A binder for this site on a bacterial MaoC-like domain-containing protein had to cover exposed strands and an adjoining loop, where a small nonpolar patch lay among charged side chains and open backbone groups. Burying such a surface displaces water, and the polar groups covered along the way need new partners. All structures and binding effects described here were computed, and none was measured.

Target sequence: MTTKAHEAEPRYFSSLRLGEKHVSAGRTVTEADIVLFAGLSGDFNSLHTDDEWVRANTGYRRRIAHGLLVLAMSSGLRTPGLDQLHVLGFLNTERAMVAPTYPGDTLYVTQMITALRPSRSRPGAGIVTIEVETATQDGTVVQRGTDVLLVGGKDES

Starting minibinder, 64 residues: SVEEYIKNAFEAVRIIIRRIKRAGEEPLESEDFKLAKEQTVEEVKEYYPNVDTDAVRRALEALI

Here is the predicted structure of the unmutated complex.
């Protein structure tokens, strides 16, 4: 266990243990984030842009963040213990979108290693499956799913 | 703590079993379960060198 923000060395596949559980710092989702993601993605659906439409057509109290924005933020949140992984590839991701995220909510990600499969072709490297749970400041889970990564061994450069 | 880590490892195996079943596979025949089981046994042995490893395997199989 380390208490420092960054280590000098990356974490390699062989250092990983099944059941490792790590929690990120928080990130607040802002109105600006939603507007920027709408512009980036081209997704200007009224669900994300129009409070009056949302109040009239849904049970939400106002417009919500895009599910893909929350996924992207969950992928980018720095998570001590895993943010220095020697990642060689991002192979798969899935998410169930289980509750809305409102502007002003702060996201926290919990990551648990739930599979470690050594590579046959790259000694020391392997495939890591991470269970991902994204929740807000009040403990509401907004997304659940998995990420699958290729992580290198010490001799992978 | 060691106790908390072992609890988390068992929970990870439970998640693996659920994933195998969802894919329509049998856990006892799954390479993924067999691997996770032995990985967990090795970790338990590191903390408890005198542990009965067959009892640990049976405990992990009981999660099925």
């Amino acid at each position: 266990m380390t208490t420092k923000a960054h280590e000098a060395e990356p974490r390699y596949f062989s250092s990983l243990r099944l059941g490792e559980k790590h929690v990120s710092a928080g990130r607040t989702v802002t109105e600006a984030d939603i507007v920027l993601f709408a512009g980036l993605s081209g997704d200007f659906n009224s669900l994300h842009t129009d409070d009056e439409w949302v109040r009239a057509n849904t049970g939400y109290r106002r417009r919500i963040a895009h599910g893909l924005l929350v996924l992207a933020m969950s992928s980018g949140l720095r998570t001590p213990g895993l943010d220095q992984l020697h990642v060689l590839g991002f192979l798969n991701t899935e998410r169930a979108m289980v509750a809305p995220t409102y502007p002003g909510d702060t996201l926290y990600v919990t990551q648990m290693i739930t599979a470690l499969r050594p590579s046959r072709s790259r000694p020391g490297a392997g495939i890591v499956t991470i269970e991902v749970e994204t929740a807000t400041q009040d403990g509401t889970v907004v997304q659940r799913g998995t990420d699958v990564l290729l992580v290198g061994g010490k001799d992978e450069s | 703590s060691v106790e908390e880590y072992i609890k988390n490892a068992f929970e990870a195996v439970r998640i693996i079993i659920r994933r195998i079943k969802r894919a329509g596979e049998e856990p006892l025949e799954s390479e993924d379960f067999k691997l996770a089981k032995e990985q967990t046994v090795e970790e338990v042995k590191e903390y408890y060198p005198n542990v009965d490893t067959d009892a640990v395997r049976r405990a992990l199989e009981a999660l099925i």

In the starting design, the first lead, binder helix 1 laid N8, E11, A12, I15 and I16 over the patch formed by target L18, G19, M112 and T114, with binder Y5 and R19 making polar contacts at either end. From helix 2, D32 and L35 met target R117, Q39 hydrogen-bonded to the backbone of target L116, and E43 paired with target R17.

## Variant 1: Y5F, I16V, E31L

Together, Y5F, I16V and E31L left the predicted hold on the target looser than that of the starting design. Binder Y5 had rested against target R17 and hydrogen-bonded to the L18 backbone, and phenylalanine lacks its hydroxyl. Valine shortened binder I16, which had covered target L18 and T114, while binder E31 had no stable partner. The variant could not be placed reliably, and no single replacement could be blamed.

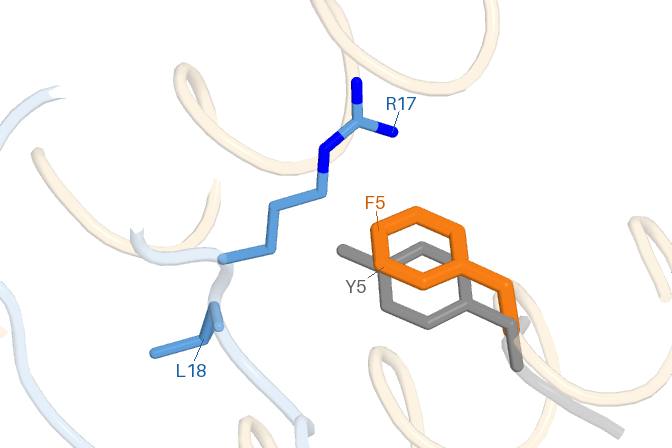
Y5F beside target R17 and L18, with the old side chain in gray, the new one in orange and target residues in blue. Each close-up shows one of several predicted models, with close polar atoms joined by dashes; the text counts only contacts that most of the models share.

## Variant 2: I16L, E43I

Of the current lead and the I16L, E43I variant, the better predicted binder was the variant. Binder L16 only grazed target T114 and A115, where isoleucine had sat against L18 and T114. In helix 2, I43 stayed against target R17 but gave up the salt bridge. These thinner contacts did not explain the gain. Both replacements were carried forward.

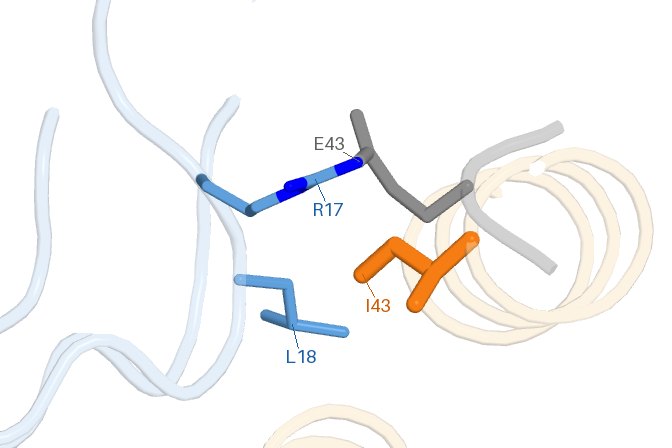
E43I near target R17 and L18.

## Variant 3: V13L

When V13L was introduced into the current lead, predicted binding declined sharply. Binder V13, in helix 1, had only brushed target L18, and with leucine no dependable bound arrangement emerged. A light contact need not mean spare room: the longer side chain may have crowded L18 or the binder's own helices.

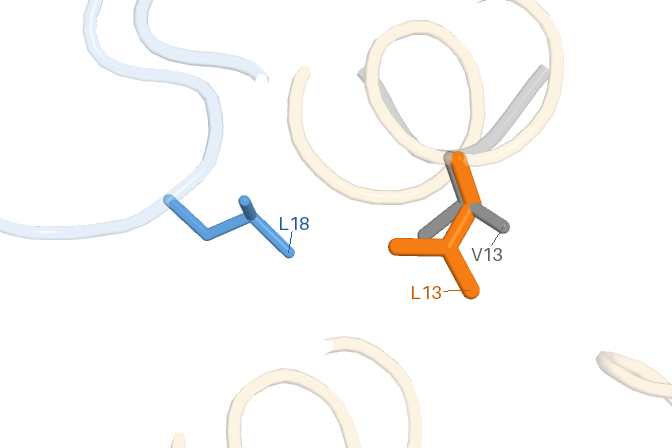
V13L beside target L18.

## Variant 4: R22K, E31Q, E46R

R22K, E31Q and E46R left the modelled hold far looser than the current lead's. In the lead, binder E31 and E46 formed salt bridges from helix 2 to target R120 and R17, respectively, while binder R22 had no lasting contact. The variant's placement was uncertain, but neutralizing one acid and reversing the other plausibly spoiled the match to these arginines.

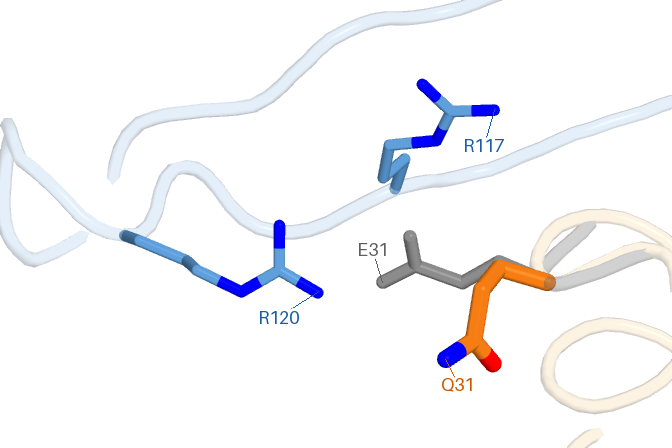
E31Q with target R117 and R120, the variant overlaid on the earlier design's pose.

## Variant 5: L35I, T40D, Y47Q

Between the current lead and the L35I, T40D, Y47Q variant, the lead was predicted to bind far better. Along helix 2, L35 had leaned on target R117, while T40 and Y47 skimmed target L18 and R17. No clear binding mode remained. A carboxylate beside nonpolar L18 may have been costly, as may a β-branched residue at binder position 35, but the effects were not separated.

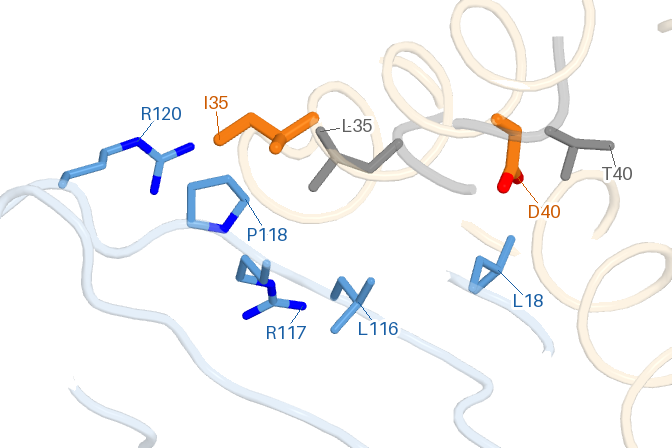
L35I and T40D near target L18, L116, R117, P118 and R120, superposed on the earlier pose.

## Variant 6: R19N, D32Q, A36F

With R19N, D32Q and A36F introduced, computed binding fell steeply. Binder R19 had hydrogen-bonded to target T114, lain against T129 and paired with E131, and binder D32 had paired with target R117. Asparagine may have been too short for the first role, glutamine lacked the charge for the second, and phenylalanine added bulk where binder A36 just reached target L18. Without a trustworthy model of the complex, each remained a possible cause.

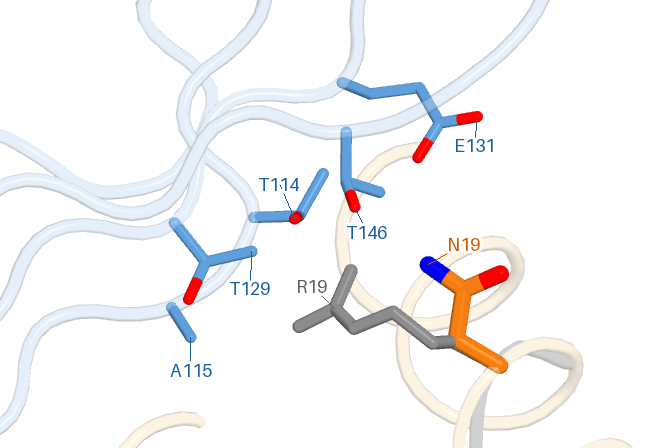
R19N near target T114, T129 and E131, overlaid on the earlier pose.

## Variant 7: A12M

A12M left the predicted grip on the target much weaker than the current lead's. Binder A12 had nestled among target L18, M112 and T114, at the center of the helix 1 face, and the methionine variant found no convincing fit. A methyl group apparently filled the available space, so a longer side chain, however hydrophobic, probably held the helix away from the strands.

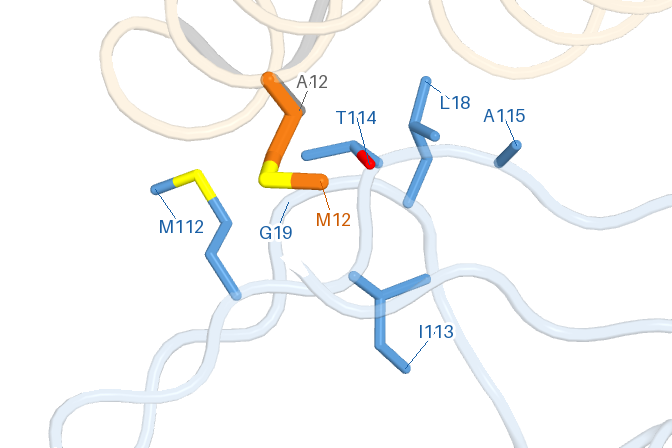
A12M among target L18, M112 and T114, superposed on the earlier pose.

## Variant 8: R19Q

Of the current lead and the R19Q variant, neither was clearly the better predicted binder. Binder Q19 gave up the salt bridge to target E131 and the contact with T129, but hydrogen-bonded to both T114 and E131. A neutral amide of sufficient reach thus seemed able to stand in for the positive charge. The lead kept R19.

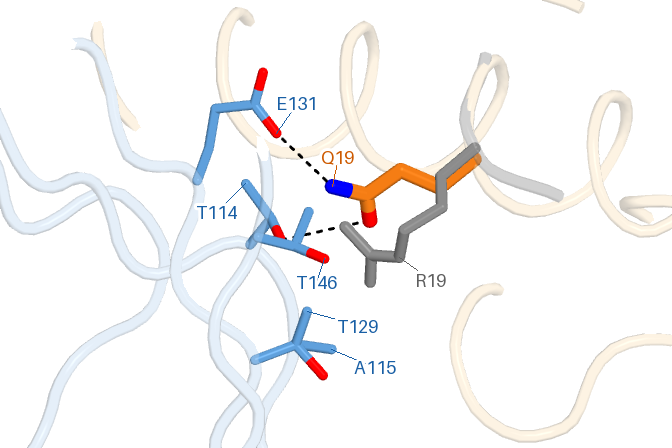
R19Q near target T114, T129 and E131.

## Variant 9: R22Q, A36S

When R22Q and A36S entered the current lead, predicted binding dropped markedly, and the binder's position became unclear. Binder R22 had made no consistent contact, whereas A36 lay at the edge of target L18. A hydroxyl may have been poorly accommodated beside that leucine, and serine favors helices less than alanine does, although a contribution from R22Q could not be excluded.

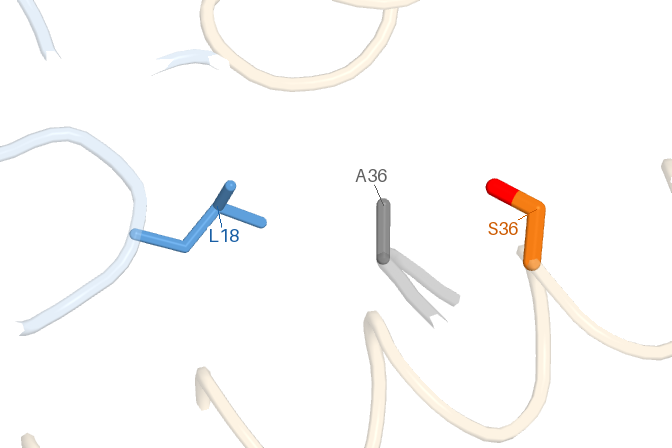
A36S beside target L18, overlaid on the earlier pose.

## Variant 10: D32Y

D32Y left the modelled hold tighter than the current lead's. In helix 2, the aspartate's salt bridge to target R117 gave way to a ring lying against target A115 and R117, while binder I43 lost its contact with target R17. An aromatic ring can cover both a methyl group and an arginine side chain, which may have outweighed an exposed ion pair. Y32 was carried forward.

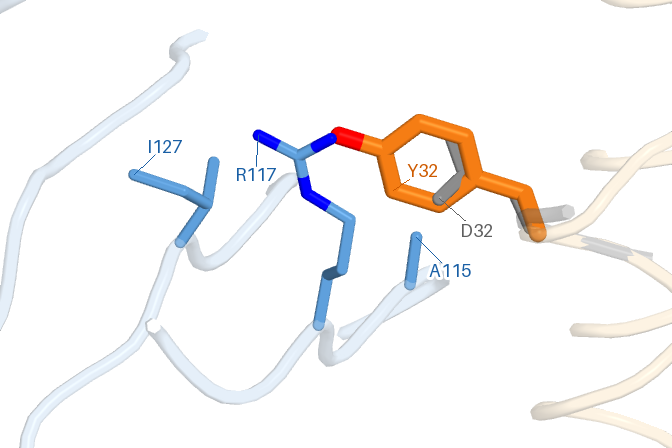
D32Y with target A115, R117 and I127.

## Variant 11: A9W, I15N, L16W

Of the current lead and the A9W, I15N, L16W variant, the lead was by far the better computed binder. In helix 1, A9 had lightly met target L18 and G19, I15 had covered target T114 and E131, and L16 had skimmed target T114 and A115. The variant had no well-defined placement. Two tryptophans probably overfilled this close-fitting face, and asparagine removed a nonpolar contact surface.

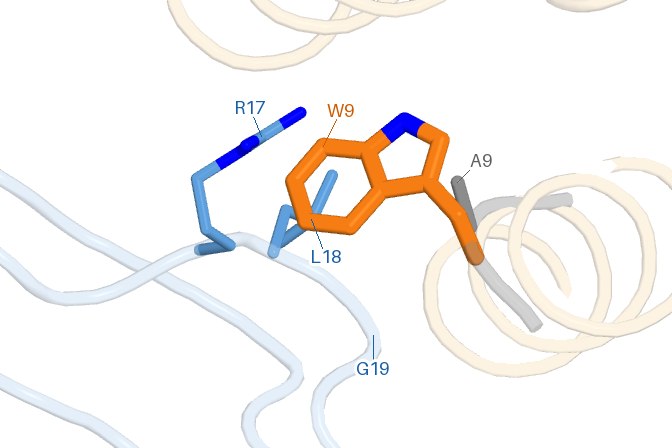
A9W near target R17, L18 and G19, superposed on the earlier pose.

## Variant 12: E42R

On introduction of E42R, predicted binding declined greatly. Binder E42, in helix 2, had no persistent target partner, and the variant gave no reliable complex, so contacts did not explain the result. The charge reversal may have weakened longer-range attraction to the site's arginines or disturbed the binder itself.

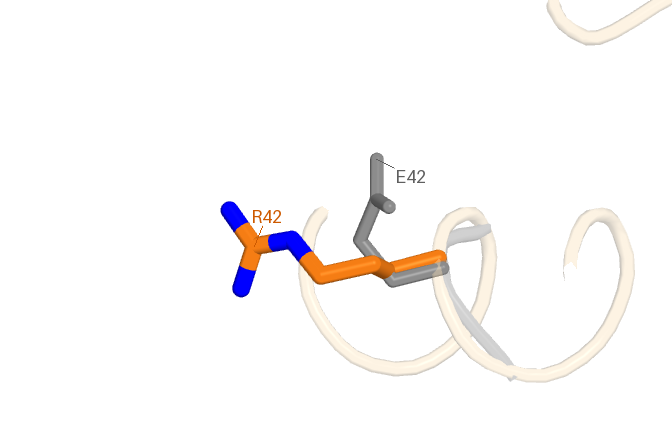
E42R overlaid on the earlier pose, with no target residue close enough to be drawn.

## Variant 13: L16F, E46N

L16F and E46N left the expected hold far looser than the current lead's, with the bound geometry unresolved. Asparagine could not preserve the salt bridge from binder E46 to target R17, and phenylalanine put a rigid ring where binder L16 had just reached target T114 and A115. Lost charge pairing, crowding or both could have been responsible.

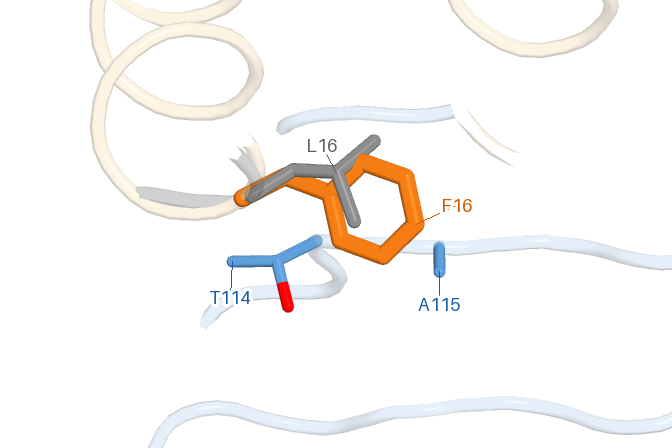
L16F near target T114 and A115, superposed on the earlier pose.

## Variant 14: L35D, E46D, N50D

Between the current lead and the L35D, E46D, N50D variant, the better predicted binder was the lead. Binder D35 traded leucine's packing against target R117 and P118 for a salt bridge to R117. Binder D46 still paired with target R17, and loop position 50 remained without a stable contact. The new ion pair may not have repaid the lost nonpolar cover, though L35D was not tested alone.

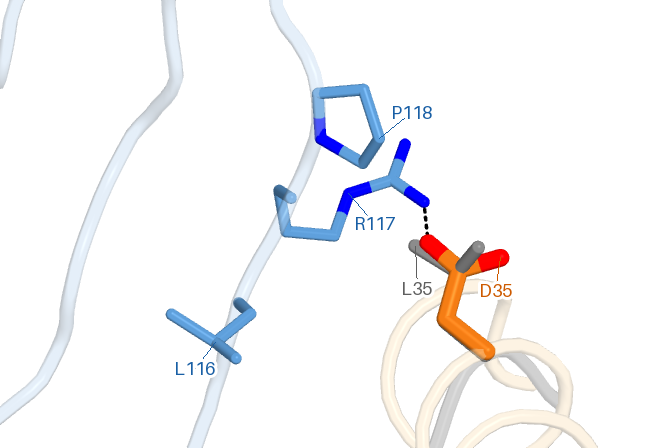
L35D beside target L116, R117 and P118.

## Variant 15: Y5E

When Y5E was introduced into the current lead, predicted binding improved. Binder Y5 no longer held a steady contact in that lead, whereas glutamate formed a salt bridge from helix 1 to target R17. Giving this arginine another acidic partner probably accounted for the gain, which came despite loss of the bridge between binder R19 and target E131. E5 was carried forward.

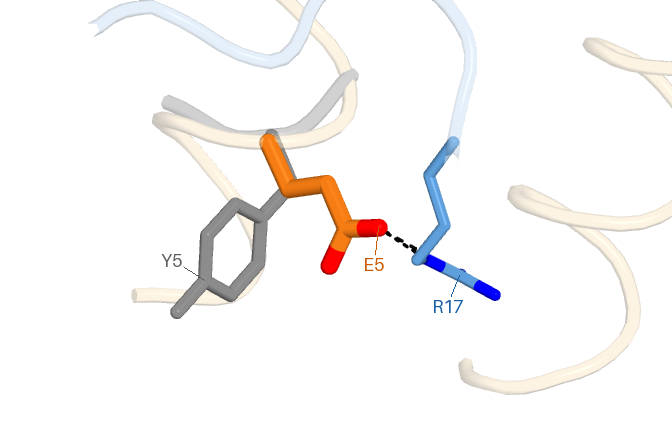
Y5E beside target R17.

## Variant 16: V2S, R19Q, Y32D

V2S, R19Q and Y32D left the computed hold tighter than the current lead's. Binder R19 had by then only brushed target T129 and T146, and Q19 made hydrogen bonds to T114 and E131. Binder D32 retained contact with target A115 but not R117, and position 2 had no stable partner before or after. Elsewhere, binder A36 settled against target L18, and binder L35 parted from target P118.

R19Q had made little difference in variant 8 and may have mattered more once the arginine was disengaged, but its share was not isolated. All three replacements were carried forward.

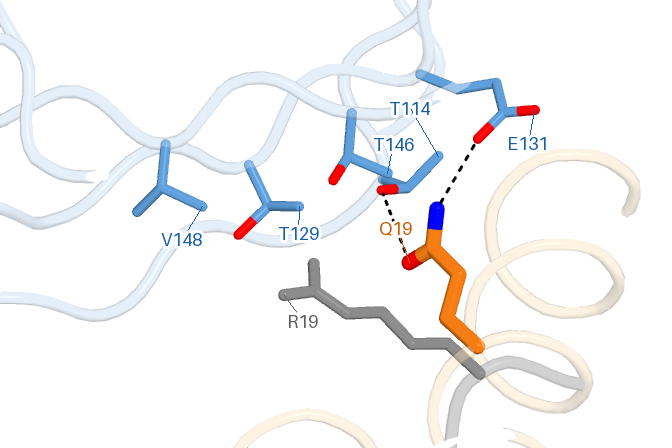
R19Q among target T114, T129, E131 and T146.

## Variant 17: L16I, D32N, Q39R

Of the current lead and the L16I, D32N, Q39R variant, the lead was predicted to bind much better. Binder I16 touched the target as lightly as leucine had, and N32 only grazed target A115 and R117. Binder R39 kept glutamine's contact with target L18 and its hydrogen bond to the target L116 backbone, and added packing against L116. In helix 1, however, A12 lost target M112 and Q19 lost its bond to target T114, suggesting that the replacements together had shifted the binder's seating.

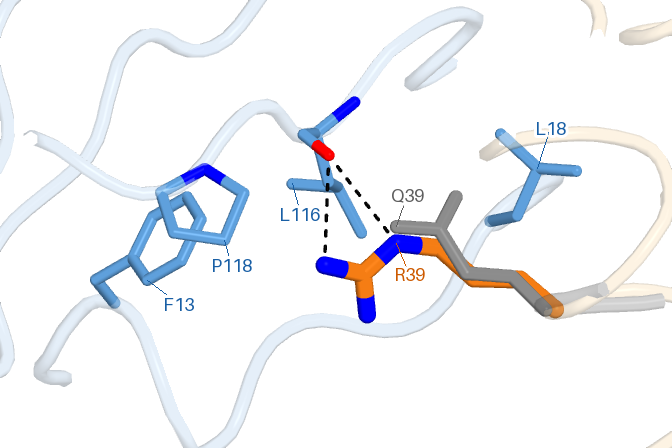
Q39R among target F13, L18, L116 and P118.

## Variant 18: N8R, L35R, N50D

With N8R, L35R and N50D introduced, modelled binding declined sharply. Binder R8 lay against target G19 and K21, where asparagine had met G19 and M112. Binder R35 stayed against target R117, binder D32 lost target A115, and D50 in the loop found no lasting partner. Both new arginines sat beside positive target residues, so repulsion plausibly compounded the lost packing.

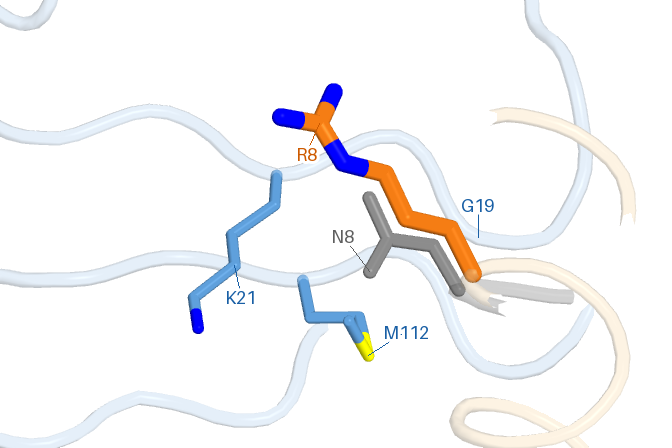
N8R near target G19, K21 and M112.

## The final design and the target's preferences

Variant 16 was the best design overall and was predicted to bind far better than the start, with a confidently modelled interface. It carried V2S, Y5E, I16L, R19Q and E43I, position 32 having returned to aspartate.

Final sequence: SSEEEIKNAFEAVRILIRQIKRAGEEPLESEDFKLAKEQTVEIVKEYYPNVDTDAVRRALEALI

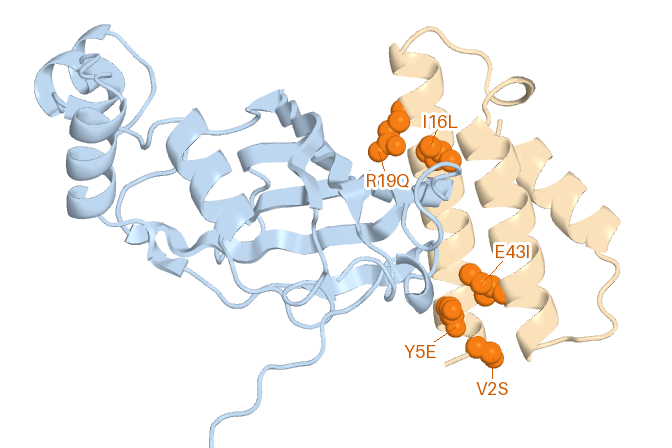
The whole final complex, with the target in pale blue, the binder in pale orange and side chains that differ from the start as orange spheres.

The predictions favored a compact nonpolar center, with binder A12 against target L18, M112 and T114, binder I15 over T114 and E131, and binder A36 beside L18. Binder N8 and E11 completed the cover of target M112. Enlarging binder A12 or V13 was alone enough for a large predicted loss, and aromatic replacements at positions 9, 16 and 36 appeared only in poorly ranked combinations.

Around that center, the predictions favored acids at binder positions 5 and 46 for target R17, glutamine at 19 for target T114 and E131, glutamine at 39 for the target L116 backbone, and leucine at 35 against target R117. Binder position 32 accepted tyrosine or aspartate near target A115, with tyrosine ahead in the only isolated comparison. Besides central bulk, the feature to avoid was added positive charge: every variant that introduced an arginine was predicted to bind far worse, although only E42R tested this alone.